Side-chain swaps in a minibinder for a Wohlfahrtiimonas HIT domain protein

A phenylalanine on a loop, with a threonine and an aspartate just along the chain, is the landmark of this site on a HIT domain-containing protein from Wohlfahrtiimonas. The binder is a 64-residue miniprotein.

Target sequence: MILDARIEQSTFFVAKLPLCNVYLQNESRFPWLVLVPRRDDVAELIDLSEVDQQQAMREMALTARVMQGLFSPDKLNVANLGNVVKQLHIHVVARFATDAAWPDPIWGKFSAPIAYSEAEAAALVKKLQAALVEVL

Starting binder: SYYDIDPETARKVLAYFAKNGGSISDYTIEELRELLRAVGMTDLTDEEVREAALHYFLSAVARA

Nothing here is measured in a lab: the structures are predicted, and each effect is judged by the prediction model's interface score. Each variant is built on the current lead, meaning the best design so far, and compared with it. All swaps are in the binder.

1. F57Y adds a hydroxyl to Phe57 in helix 3. The starting binder cannot be placed reliably on the target, so this residue has no contacts to describe. The score is essentially unchanged, and the starting design stays. The variant's placement is uncertain too.

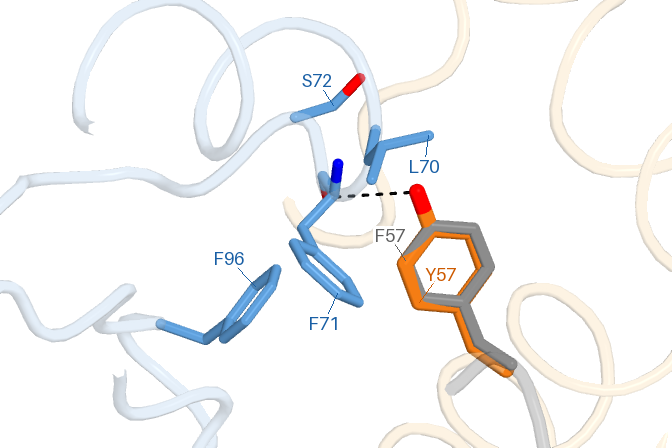
F57Y near target Leu70, Phe71, Ser72 and Phe96, with the old side chain in gray, the new one in orange and target residues in blue. Throughout, dashed lines are the polar contacts of just the one model drawn; only those that persist from model to model count as bonds in the text.

2. Y2L+L54T changes Tyr2 in the opening loop and Leu54 in helix 3, neither of which has a defined partner. The predicted effect is positive, and this becomes the current lead. The binder now settles into place, with Thr54 hydrogen bonding to the backbone and side chain of target Thr98 and resting against Asp99. Leu2 makes no consistent contact. A small polar residue plausibly suits this polar loop, though the two swaps are not tested separately.

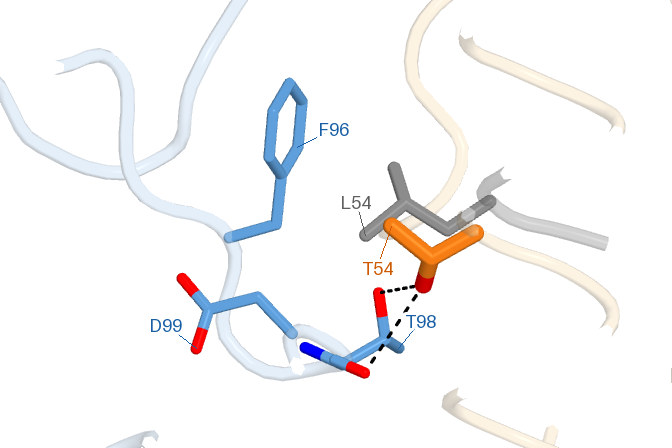
L54T beside target Phe96, Thr98 and Asp99.

3. F57Y is made on the new lead, where Phe57 lies against target Phe96. The calculation calls it a draw, so phenylalanine stays. Tyr57 keeps that contact and adds a hydrogen bond to the backbone of target Phe71. In this setting, the bond may only repay the cost of taking the hydroxyl out of water.

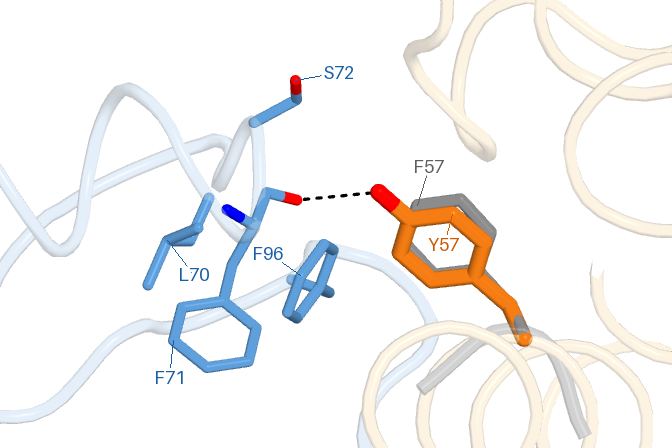
F57Y with target Leu70, Phe71, Ser72 and Phe96.

4. R50E reverses the charge of Arg50, a helix 3 residue that leans on target Thr98. The result is a large predicted loss, and the variant has no dependable placement. Glutamate is shorter than arginine and may lose the contact, while also bringing negative charge toward the loop that carries target Asp99.

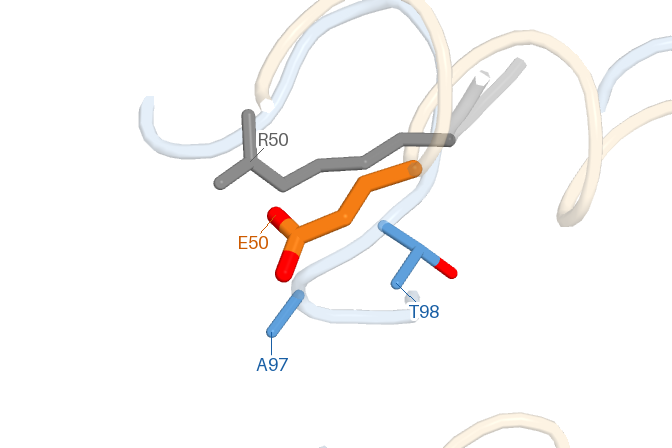
R50E laid onto the earlier design's pose, near target Ala97 and Thr98.

5. S25E replaces Ser25, a loop residue that hydrogen bonds to target Asp74. This variant is strongly disfavored by the calculation. The model no longer settles on a binding mode, and repulsion between the new glutamate and Asp74 is a likely cause.

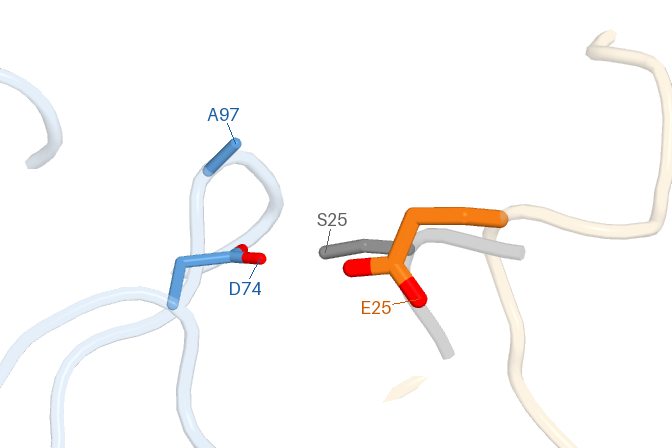
S25E overlaid on the earlier pose, beside target Asp74 and Ala97.

6. L58I moves the branch point of Leu58, which reaches from helix 3 to target Pro31, Phe71 and Phe96. The variant is predicted to bind more tightly and takes over as the current lead. Ile58 keeps Pro31 and Phe96 but gives up Phe71, while binder Val61 gains a contact with target Leu70. Both side chains are hydrophobic and equal in size, so the benefit probably comes from shape.

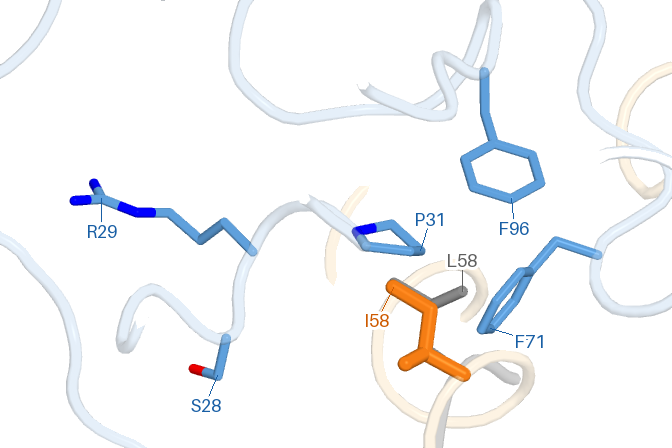
L58I among target Ser28, Arg29, Pro31, Phe71 and Phe96.

7. T54A+I58Q alters two helix 3 residues. Thr54 hydrogen bonds to target Thr98 and touches Phe96 and Asp99, while Ile58 sits against Pro31 and Phe96. By the score, the pair is far inferior, and the binder's position becomes uncertain. Alanine lacks the bonding hydroxyl and glutamine brings an amide to a nonpolar patch, so either or both could be responsible.

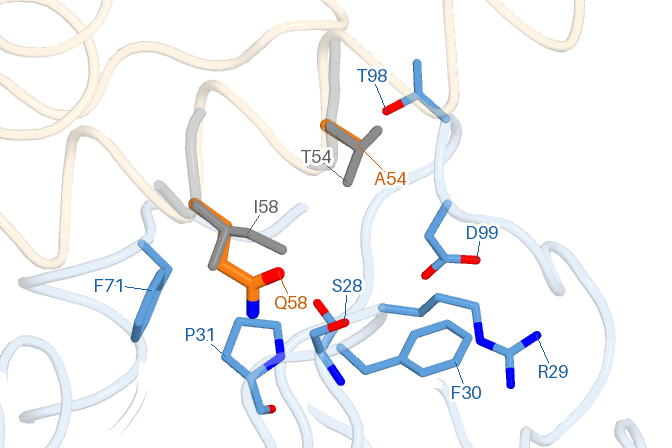
T54A+I58Q laid onto the earlier pose, with target residues including Pro31, Phe71, Thr98 and Asp99.

8. F57S puts serine in place of Phe57, which now contacts target Phe71 and Phe96. The predicted effect is strongly negative. No reliable complex emerges, suggesting that these two target rings need a large side chain against them.

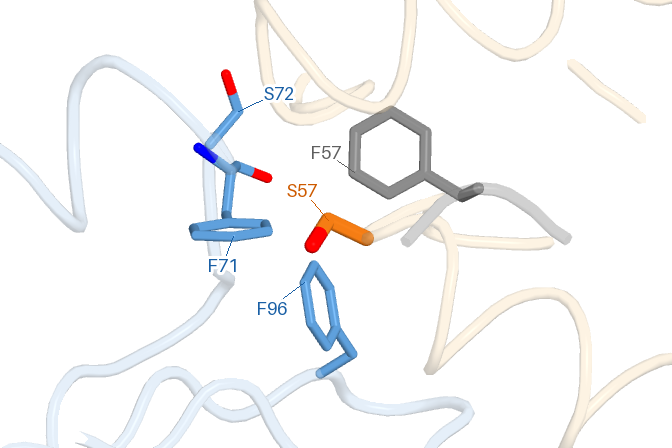
F57S superimposed on the earlier pose, near target Phe71, Ser72 and Phe96.

9. S25K+A64Y replaces Ser25, the hydrogen bond partner of target Asp74, and the terminal Ala64, which grazes target Lys127. The variant is predicted to bind more weakly and is set aside. Lys25 only brushes Asp74 despite their opposite charges, and Tyr64 hardly engages Lys127. Binder Phe57 also loses target Phe71, and binder Val61 loses Leu70. Added bulk at either position may nudge helix 3 out of place.

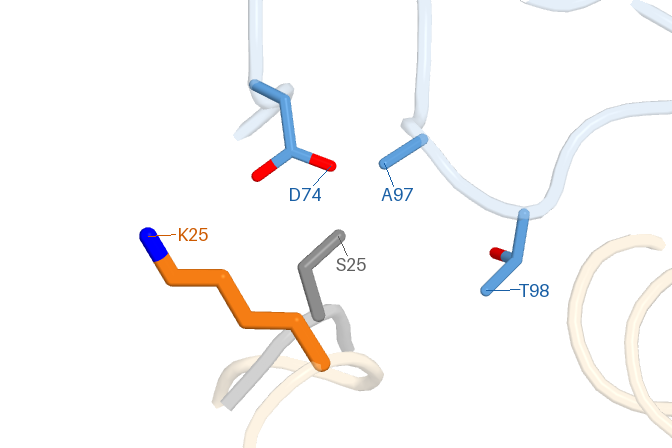
S25K near target Asp74, Ala97 and Thr98.

10. F57Y is now made with Ile58 next door and Phe57 touching target Phe71 and Phe96. The outcome is a predicted gain, and Tyr57 joins the current lead. It holds both rings and hydrogen bonds to the Phe71 backbone. Binder His55 also gains hydrogen bonds and packing with target Ser28, although Val61 loses target Leu70. Only L58I separates this design from variant 3, so the hydroxyl's value appears to depend on its neighbor.

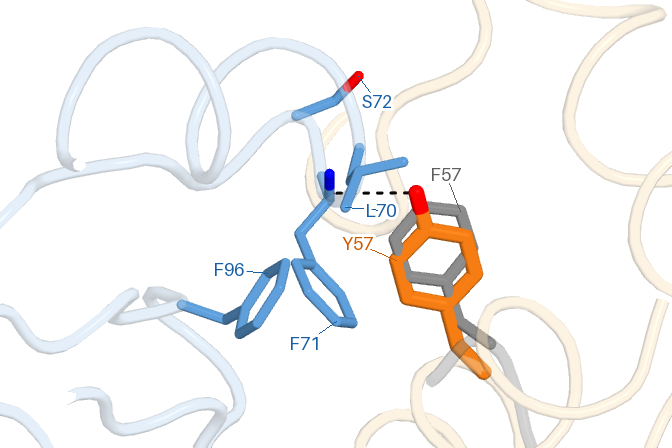
F57Y alongside target Leu70, Phe71, Ser72 and Phe96.

11. H55Y replaces His55 in helix 3, which hydrogen bonds to the backbone and side chain of target Ser28 and lies against Ser28 and Arg29. The calculation disfavors this swap by a wide margin. Tyr55 still touches both residues but makes neither bond, which suggests that histidine's ring nitrogens matter more than aromatic contact alone.

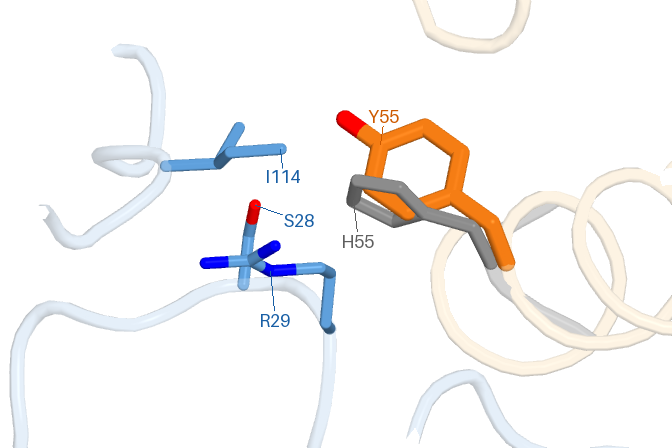
H55Y beside target Ser28, Arg29 and Ile114.

12. H55D exchanges the same histidine, the partner of target Ser28 and Arg29, for aspartate. This is a predicted loss, so His55 stays. Asp55 makes only glancing contact with either residue, though the backbone of binder Ser1 picks up a hydrogen bond to Ser28. Aspartate is probably too short to replace histidine's bonds or pair well with the arginine.

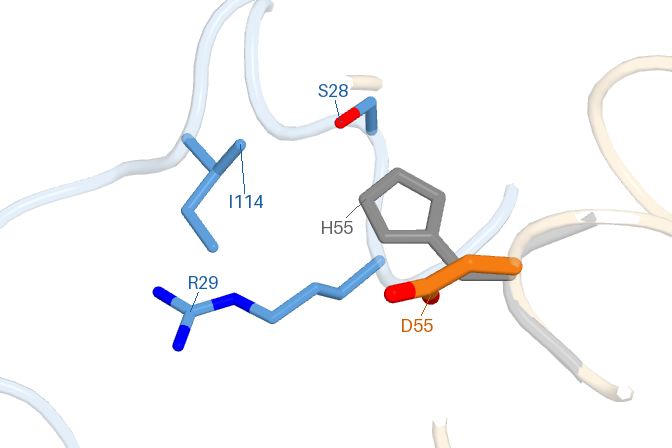
H55D with target Ser28, Arg29 and Ile114.

13. Y3H+A62L changes loop residue Tyr3, which skims target Glu120, and helix 3 residue Ala62, which nestles against target Leu124. The predicted effect is sharply negative, leaving no trustworthy placement. Leucine may be too large for the space beside Leu124, but a contribution from Y3H cannot be excluded.

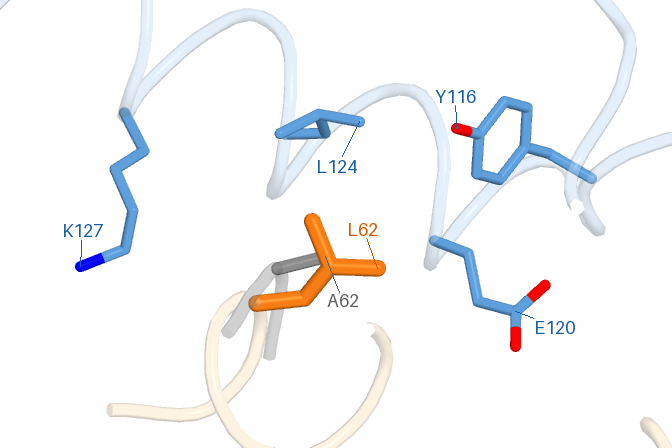
A62L near target Tyr116, Glu120, Leu124 and Lys127.

14. I58H puts histidine where Ile58 meets target Pro31 and Phe96. The variant is predicted to bind much more weakly, and its position on the target is unresolved. A flat, polar ring seems a poor match for this hydrophobic patch, in line with the variant that carries glutamine here.

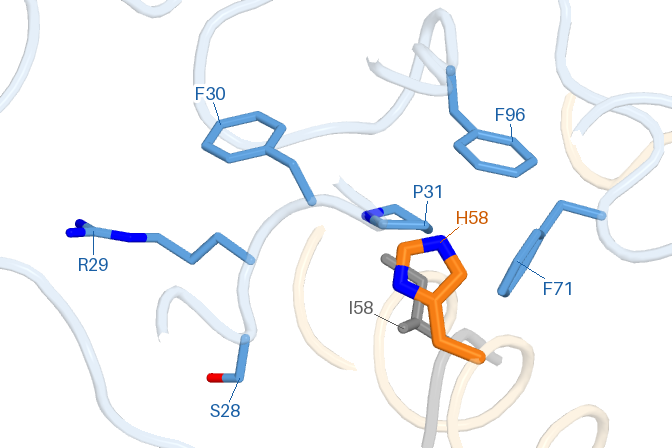
I58H among target residues including Pro31, Phe71 and Phe96.

15. R63K trades one positive side chain for another at Arg63, which rests on target Glu120 from the end of helix 3. The two designs score about level, and the current lead stands. Lys63 makes the same contact, so arginine's particular head group appears unnecessary.

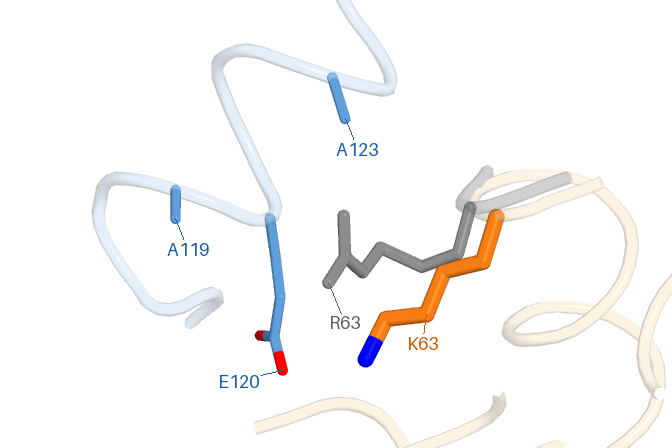
R63K beside target Ala119, Glu120 and Ala123.

16. S25A+R63L replaces Ser25, still bonded to target Asp74, and Arg63, still against target Glu120. The pair is superior by the score, and both swaps are kept. Ala25 gives up the hydrogen bond and lightly touches target Ala97 and Thr98, while binder Ile24 shifts from target Phe96 to Thr98. Leu63 retains the Glu120 contact. A small residue at 25 may let the loop settle, and position 63 may need packing more than charge, but neither swap can be credited alone.

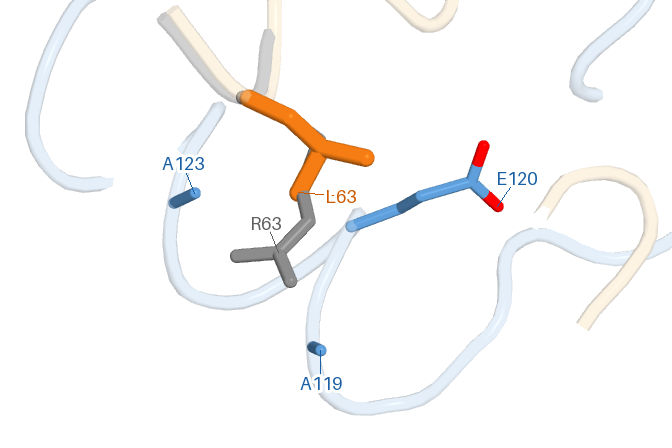
R63L beside target Ala119, Glu120 and Ala123.

The best design overall is variant 16, which carries Y2L+S25A+L54T+F57Y+L58I+R63L and is far superior to the start by the score. Its interface is predicted with confidence.

Final binder: SLYDIDPETARKVLAYFAKNGGSIADYTIEELRELLRAVGMTDLTDEEVREAATHYYISAVALA

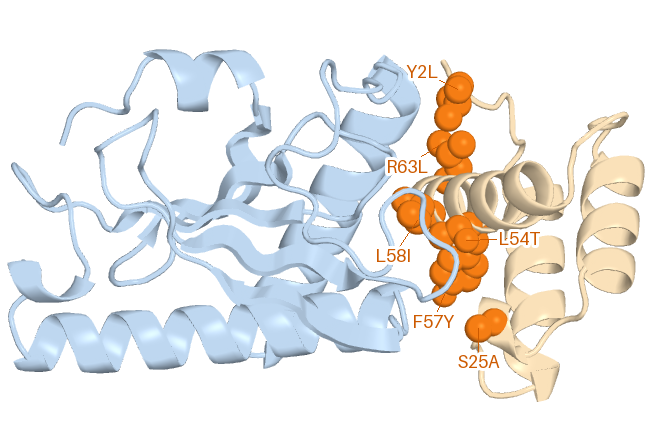
The whole final complex, with the target in pale blue, the binder in pale orange and side chains that differ from the start as orange spheres.

What does this target want from a binder? The predictions favor a helix that covers the hydrophobic patch formed by target Pro31, Phe71 and Phe96. That calls for an aromatic ring at binder position 57 and a branched aliphatic residue at 58. The best pairing tried is Ile58 with Tyr57, whose hydroxyl reaches the target backbone, and binder Val61 adds a contact with Phe71.

Around that core, the favored designs use threonine at 54 to hydrogen bond with target Thr98, histidine at 55 to bond with target Ser28, and arginine at 50 to lie against Thr98. Small residues appear to suit positions 25 and 62, although much of that evidence comes from paired swaps. Position 63 is permissive, accepting arginine, lysine or leucine.

The predictions argue against acidic residues at 25, 50 and 55, tyrosine at 55, a small residue at 57 and polar side chains at 58. More tentatively, they also disfavor removing the hydroxyl at 54 or adding bulk at 25 and 62.